Designing a nanobody against 4a-hydroxytetrahydrobiopterin dehydratase

The chosen site on 4a-hydroxytetrahydrobiopterin dehydratase from Harpellales posed a problem of mixed chemistry. Across a helix, a loop and several strands, leucines, a proline and tyrosines lay among amides and charged groups. A binder had to cover the nonpolar surface without depriving buried polar groups of partners. All structures and outcomes described here were predicted by computer, and none was measured.

Target sequence: MSSLQPAVSKLTDEERNTLLQPLLKNGWNLCPDQDACYREFDFNSFTSVMGFLTLVSFKAEKLDHHPEWTNKHTHVYMKWSTHDANGLTKRDISMMNYINSLKLDLKN

Starting nanobody: QVQLVESGGGLVQAGGSLRLSCAASGITFSISNMAWYRQDPGKQRALVARIFARGLTVYDDSVKGRFTISRDNAKNTVHLQMNSLKPEDTAVYYCNASDPRRRGLYWGQGTQVTVSS

The two are predicted to dock like this:
């Protein structure tokens, strides 16, 4: 039984300049040893953390694209990459843009 | 214990220059992403410039071409060369570190930059 999946391509150099660069200016970091992005969040409360993770979870399930995250109290670490492409794709971009569109109750 | 210590802020006339420095300890500097943020009263901190562990840099549009971020891995320091300063550059500037081996957001105490017209 073969399964067909949509082709998932790594970001091109042009897409990195136009789609990824704005995210790197807006909270997202590059991993030093993987083609992946991460961001750390310090929320004002654990309730804000759970609200944030719940919203991300719903969007991730709808897009069938899920992050790696760690949460300890009011701190969240979240990383995006696309396993099948061994790197960043437009799916990662979509999720990071979604997260940046949220009103986050962050300390700062 | 992570420590980020900024220096180099001060008062300068418009058109002038300042060089901010941040000395880091307690992190694995060579794999860390380093950044300068600014904070205006009543607002959240905003990115000014970031330099990634592998050397890529990103800048806020308002400072592009005027500010240059750099790092010295041998001395565990990051710098922000601020040229052609404008009064709207007045803010408290914070050094920020993201070390993939040490979860958390790490900040310095901040250094005031004041640009008079």
């Amino acid at each position: 039984m073969s399964s067909l999946q949509p082709a998932v391509s790594k970001l091109t150099d042009e897409e990195r300049n136009t789609l990824l660069q704005p995210l790197l200016k807006n909270g997202w970091n590059l991993c030093p040893d993987q083609d992946a992005c991460y961001r750390e969040f310090d929320f004002n409360s654990f309730t804000s953390v759970m609200g944030f993770l719940t919203l991300v979870s719903f969007k991730a399930e709808k897009l069938d694209h899920h992050p790696e995250w760690t949460n300890k109290h009011t701190h969240v670490y979240m990383k995006w990459s696309t396993h099948d492409a061994n790197g960043l794709t437009k799916r990662d971009i979509s999720m990071m843009n979604y997260i940046n569109s949220l009103k986050l109750d962050l300390k700062n | 214990q992570v420590q980020l210590v900024e220096s180099g802020g001060g008062l300068v006339q418009a058109g002038g220059s300042l060089r901010l420095s941040c000395a880091a300890s307690g992190i694995t500097f060579s794999i860390s992403n380093m950044a300068w943020y600014r904070q205006d009263p009543g607002k959240q901190r905003a990115l000014v410039a970031r330099i990634f562990a592998r050397g890529l840099t990103v800048y806020d549009d308002s400072v592009k071409g005027r500010f240059t971020i750099s790092r010295d891995n041998a001395k565990n320091t990051v710098h922000l060369q601020m040229n052609s300063l404008k009064p709207e550059d007045t803010a408290v500037y914070y050094c920020n570190a993201s070390d993939p081996r040490r979860r958390g957001l790490y900040w310095g105490q901040g250094t005031q930059v004041t640009v008079s017209s």

Residues are numbered sequentially along each chain, not by an antibody scheme. Every replacement was made in the binder, on the current lead, which at first was the starting nanobody.

Candidate 1. Judged against the lead, leucine in place of both Ser98 and Gly104, in CDR3, greatly diminished predicted binding. Ser98 had hydrogen-bonded to and rested against the target's Tyr38, while the Gly104 backbone bonded to the target's Glu40. The candidate had no reliable pose. Leucine lacks serine's hydroxyl, and the added bulk may have crowded this strand.

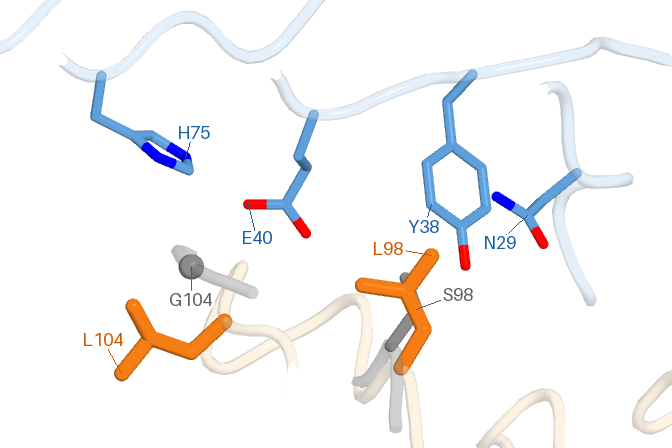
Leucines at 98 and 104 near target Tyr38 and Glu40, with old side chains gray, new ones orange and target residues blue. Each close-up shows one of several predicted models, with close polar atoms joined by dashes; a bond that most other predictions lack is treated as absent in the text.

Candidate 2. Tyrosine in place of Asn33 (CDR1), with leucine in place of Arg103 (CDR3), lowered modelled affinity sharply, leaving no credible complex. Asn33 had hydrogen-bonded to the target's Asn29, Tyr38 and Leu30 backbone, and Arg103 had lain against the target's Tyr77. A large ring seemed unlikely to reproduce the bonds of a compact amide.

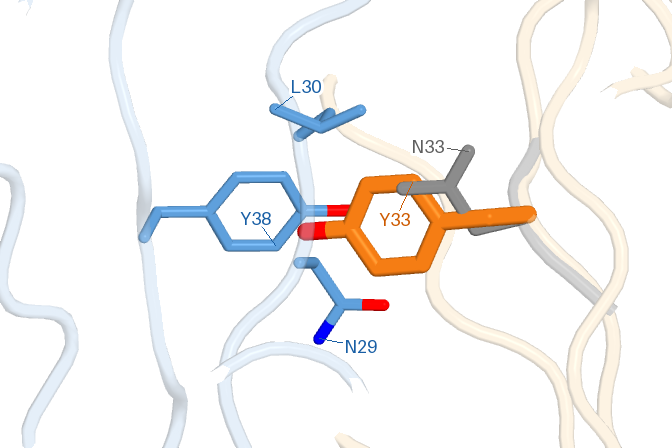
Tyrosine at 33, overlaid on the lead's pose, near target Asn29, Leu30 and Tyr38.

Candidate 3. The predicted effect of alanine in place of Ser98 and serine in place of Gly104 was weaker binding. Ala98 still touched the target's Tyr38, now bonding through its backbone, and Ser104 kept the backbone bond to the target's Glu40. The binder's Arg103 even gained a salt bridge to the target's Glu68. Losing the hydroxyl at 98 may have mattered, but the contacts did not clearly explain the decline.

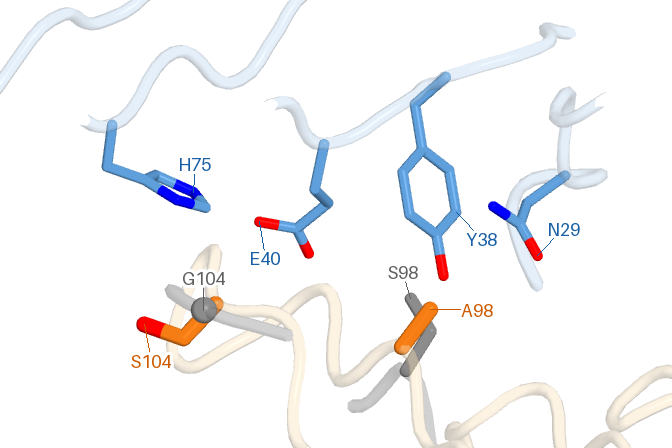
Alanine at 98 and serine at 104 near target Tyr38 and Glu40.

Candidate 4. Histidine in place of Leu56 and aspartate in place of Val58, both in CDR2, made a heavy loser in predicted binding. Leu56 had only grazed the target, but Val58 had packed against its helical Leu24. No dependable pose emerged, perhaps because a carboxylate is costly to bury against leucine.

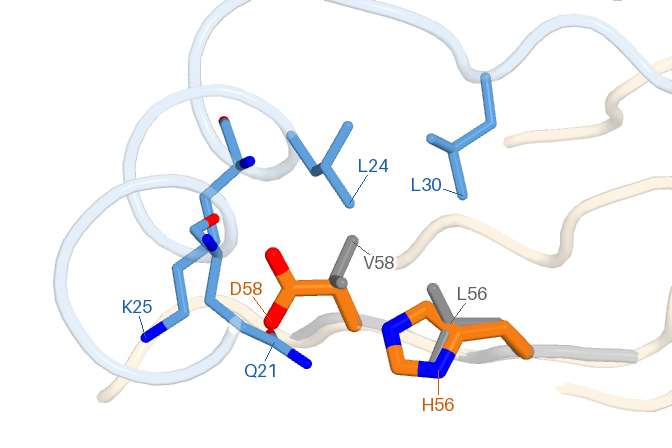
Histidine at 56 and aspartate at 58, overlaid on the lead's pose, near target Gln21, Leu24 and Leu30.

Candidate 5. Relative to the lead, aspartate in place of Leu56 and asparagine in place of Leu105 (CDR3) left predicted binding about the same. Asp56 settled against the target's Leu30. Asn105 touched the target's Glu40, where leucine had also reached Asp42. Neither leucine appeared essential, but the pair was not adopted.

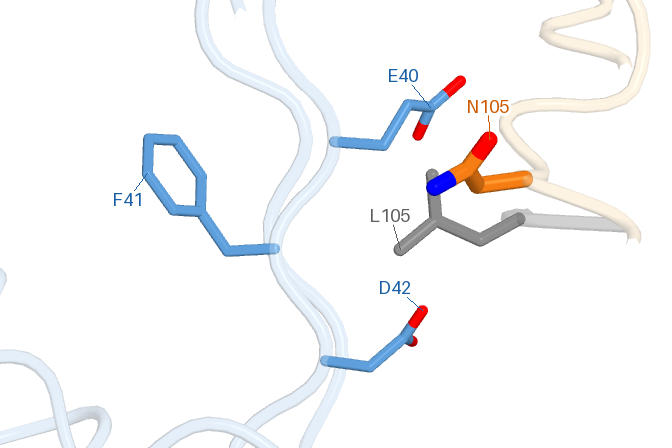
Asparagine at 105 near target Glu40 and Asp42.

Candidate 6. According to the model, leucine in place of Phe52 (CDR2) and arginine in place of Ser98 lowered affinity severely, and the binder could not be placed with confidence. The Phe52 ring had covered the target's Leu24, Asn29 and Leu30. Leucine may have covered less, while arginine may have been too long for serine's place beside the target's Tyr38.

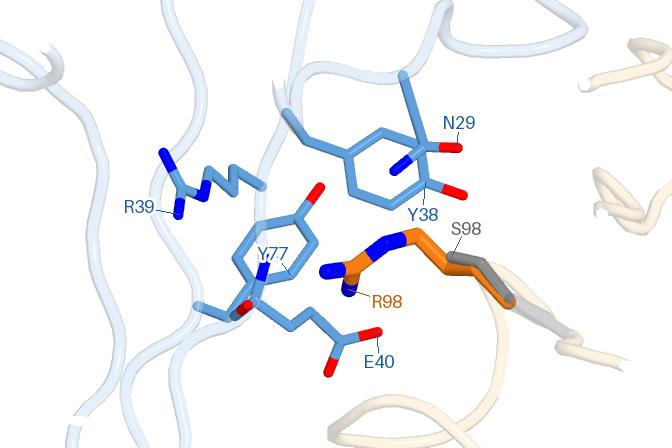
Arginine at 98, overlaid on the lead's pose, near target Asn29, Tyr38 and Glu40.

Candidate 7. The expected effect of lysine in place of Arg103 and phenylalanine in place of Leu105 was much weaker binding. No settled pose remained. Lysine kept the charge but lacked the flat guanidinium group, which may have suited the target's Tyr77. Alternatively, phenylalanine may have fitted poorly against the target's acidic Glu40 and Asp42.

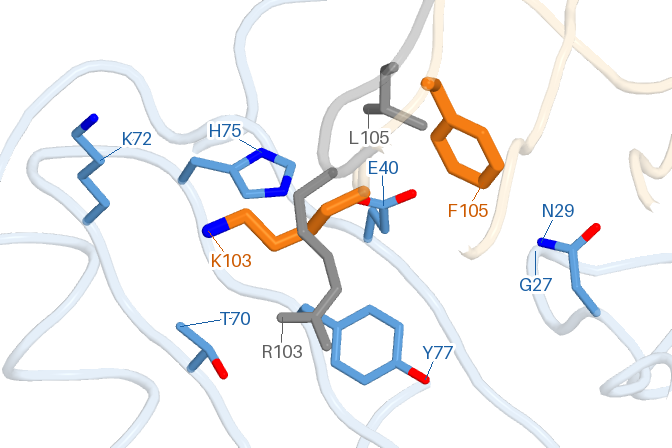
Lysine at 103 and phenylalanine at 105, overlaid on the lead's pose, near target Glu40, His75 and Tyr77.

Candidate 8. Asparagine in place of Phe52, with tyrosine in place of Arg103, lost badly in the binding prediction. The pair removed both the ring over the target's Leu24 and Leu30 and the arginine against its Tyr77. Either loss might have accounted for the lack of a convincing pose.

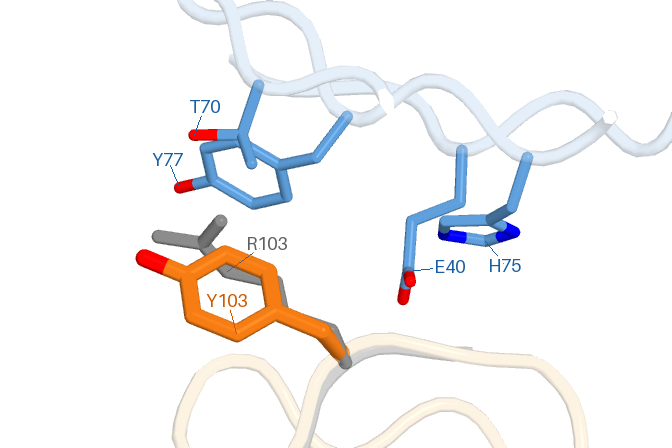
Tyrosine at 103 near target Thr70, His75 and Tyr77.

Candidate 9. Compared with the lead, aspartate in place of Asn33 and tyrosine in place of Arg101 (CDR3) greatly reduced predicted binding and gave no trustworthy pose. Arg101 had made no lasting contact, so suspicion fell on position 33. Aspartate matches asparagine in size, but it is charged and cannot donate a hydrogen bond, as the target's Leu30 backbone may have required.

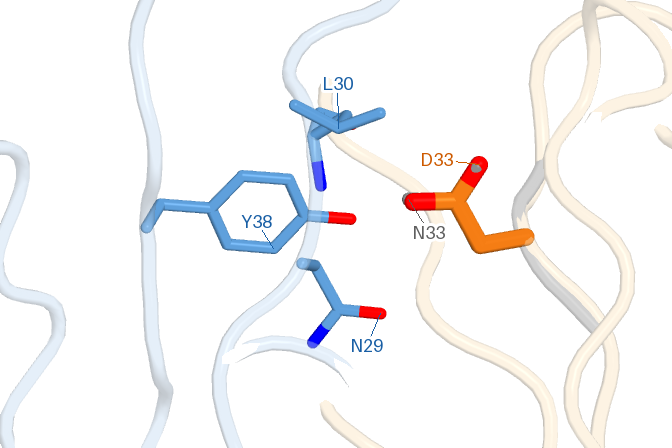
Aspartate at 33, overlaid on the lead's pose, near target Asn29, Leu30 and Tyr38.

Candidate 10. In the model, leucine in place of Asn33 and threonine in place of Arg50 (CDR2) cut affinity steeply. Both original side chains had hydrogen-bonded to the target's Asn29. Leucine could offer no such bond and threonine was probably too short, which may explain why the pose became uncertain.

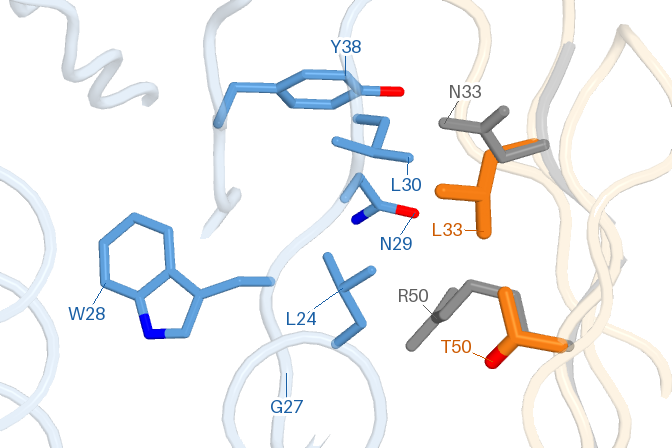
Leucine at 33 and threonine at 50, overlaid on the lead's pose, near target Asn29, Leu30 and Tyr38.

Candidate 11. The predicted effect of threonine in place of Ile31 (CDR1) and glutamine in place of Gly104 was stronger binding. Thr31 still rested on the target's Pro32, and Gln104 kept the backbone bond to its Glu40. Elsewhere, the binder's Ser98 gained a hydrogen bond to that glutamate, while its Asn33 and Arg50 packed against the target's Asn29. The benefit may have come from closer seating overall, though neither replacement could be credited alone. This candidate became the current lead.

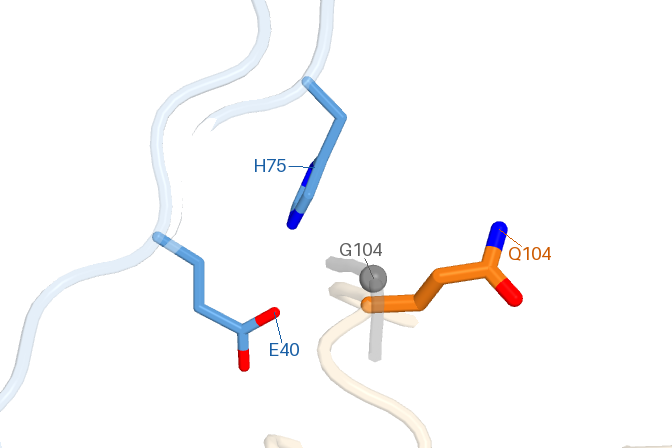
Glutamine at 104 near target Glu40 and His75.

Candidate 12. Phenylalanine in place of Thr31, with asparagine in place of Leu105, was a winner in predicted binding. Phe31 extended the contact from the target's Pro32 to Asp33, and the binder's Ala53 also met that proline. Asn105 exchanged packing on the target's Glu40 for a backbone hydrogen bond, while Ser98 lost its bond to that residue. Aromatic rings pack well on proline, and Asn105 had belonged to a neutral pair in candidate 5, so Phe31 was the more plausible, though unproven, contributor. Both were carried forward.

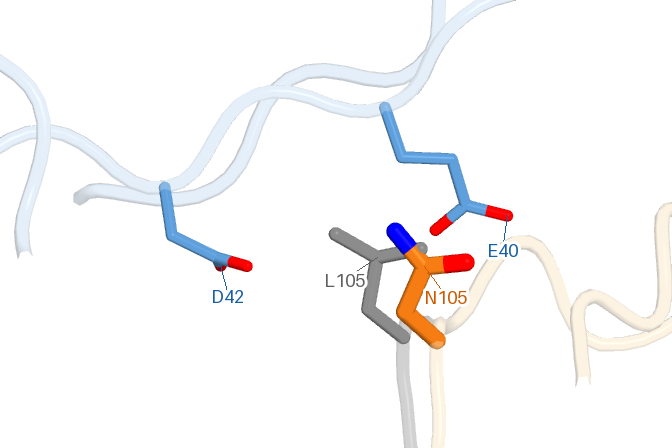
Asparagine at 105 near target Glu40 and Asp42.

Candidate 13. Against the new lead, serine in place of both Asn33 and Asp99 (CDR3) greatly diminished computed binding, with no reliable pose. Asp99 had only brushed the target's Glu40. Serine at 33, although polar, was probably too short to link the target's Asn29, Leu30 and Tyr38.

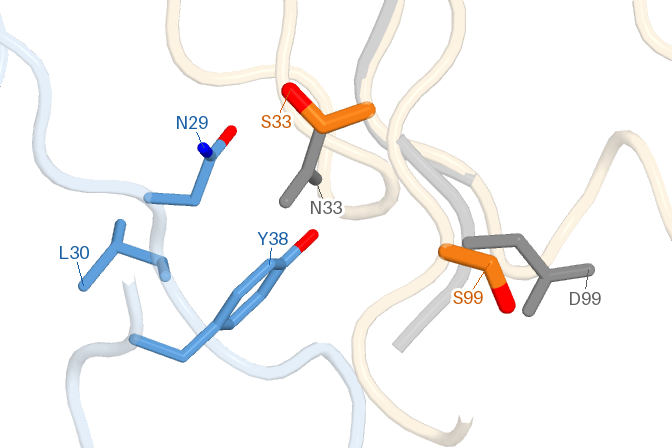
Serine at 33, overlaid on the lead's pose, near target Asn29, Leu30 and Tyr38.

Candidate 14. Tyrosine in place of Phe31 and alanine in place of Leu56 lowered modelled affinity drastically, and no credible pose was found. Tyrosine added only a hydroxyl to the ring that had touched the target's Pro32 and Asp33, and Leu56 had been peripheral. The contacts did not explain so large a loss.

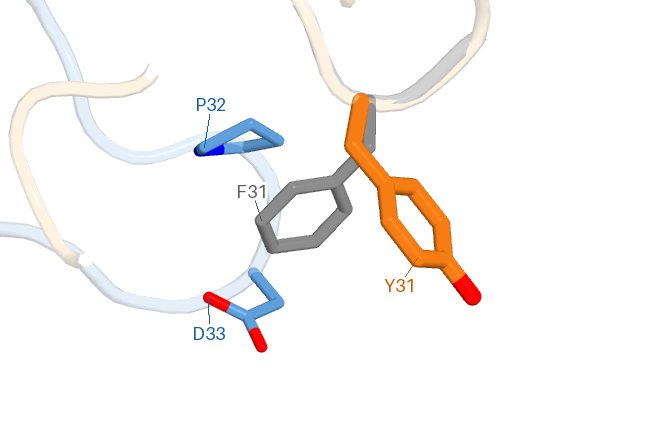
Tyrosine at 31, overlaid on the lead's pose, near target Pro32 and Asp33.

Candidate 15. The expected effect of glutamine in place of Phe31 and serine in place of Thr57 (CDR2) was far weaker binding, without a dependable pose. Thr57 had scarcely reached the target's Gln21. A flexible amide may have covered the target's Pro32 poorly, although small, polar threonine had been tolerated at 31.

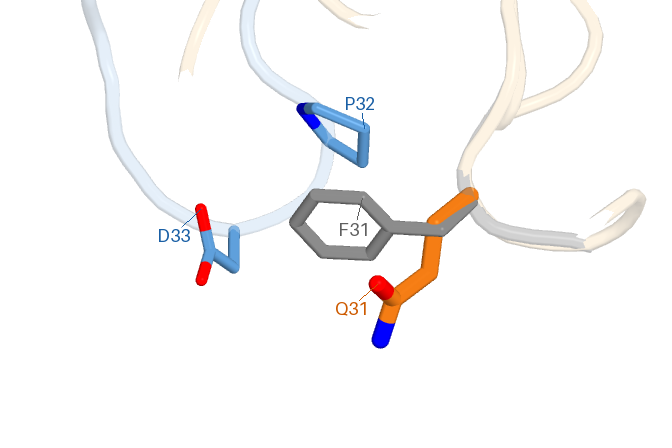
Glutamine at 31, overlaid on the lead's pose, near target Pro32 and Asp33.

Candidate 16. Tryptophan in place of Tyr59 (CDR2), with aspartate in place of Asn105, came out ahead in predicted binding. Trp59, like the tyrosine, only skimmed the target's Lys25. Asp105 packed against the target's Glu40 instead of bonding to it, and brought negative charge near both Glu40 and Asp42. Since that would ordinarily repel, the contacts left the gain unexplained. Both replacements were kept.

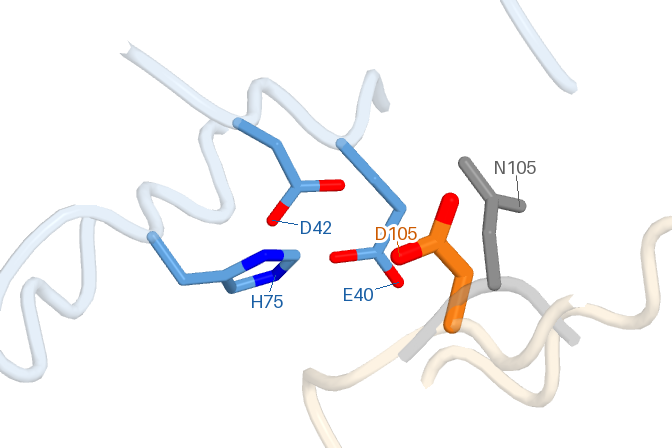
Aspartate at 105 near target Glu40 and Asp42.

Candidate 16 was the best design overall. It carried Phe31, Trp59, Gln104 and Asp105, had a confidently modelled interface, and was predicted to bind far better than the starting nanobody.

Final nanobody: QVQLVESGGGLVQAGGSLRLSCAASGITFSFSNMAWYRQDPGKQRALVARIFARGLTVWDDSVKGRFTISRDNAKNTVHLQMNSLKPEDTAVYYCNASDPRRRQDYWGQGTQVTVSS

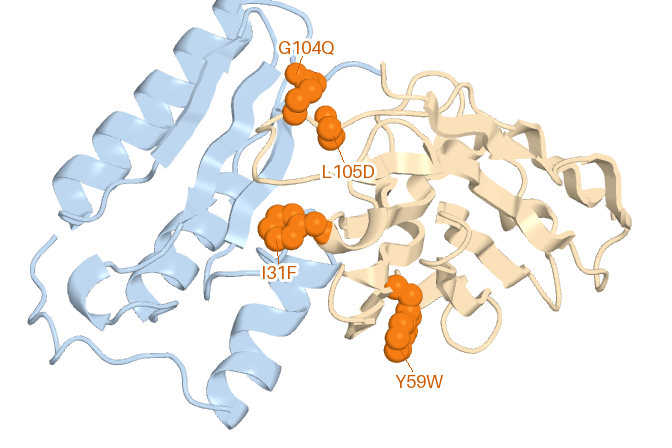
The final complex, with the target pale blue, the binder pale orange and side chains that differ from the start as orange spheres.

Because replacements came in pairs, the preferences at single positions remained inferences. At the polar center, the predictions favored a compact amide, Asn33, facing the target's Leu30 backbone and Tyr38. They also favored a long donor, Arg50, reaching the target's Asn29, and a small hydroxyl, Ser98, bonding to its Tyr38 and Glu40. Around these, they favored nonpolar cover: Phe52 and Val58 on the target's Leu24, and Phe31, Ala53 and Pro100 on its Pro32.

In the final model, the binder's Arg103 lay on the target's Tyr77 and paired with its Glu68, while Gln104 held the target's Glu40 through the backbone and touched its His75. From the framework, Leu47 and Asp61 met the target's Lys25, and Gln44 its Leu106. Position 105 accepted leucine, asparagine or aspartate. The predictions argued against replacing Asn33, Phe52 or Arg103, adding bulk at 98, putting a charge at 58, or exchanging Phe31 for tyrosine or glutamine.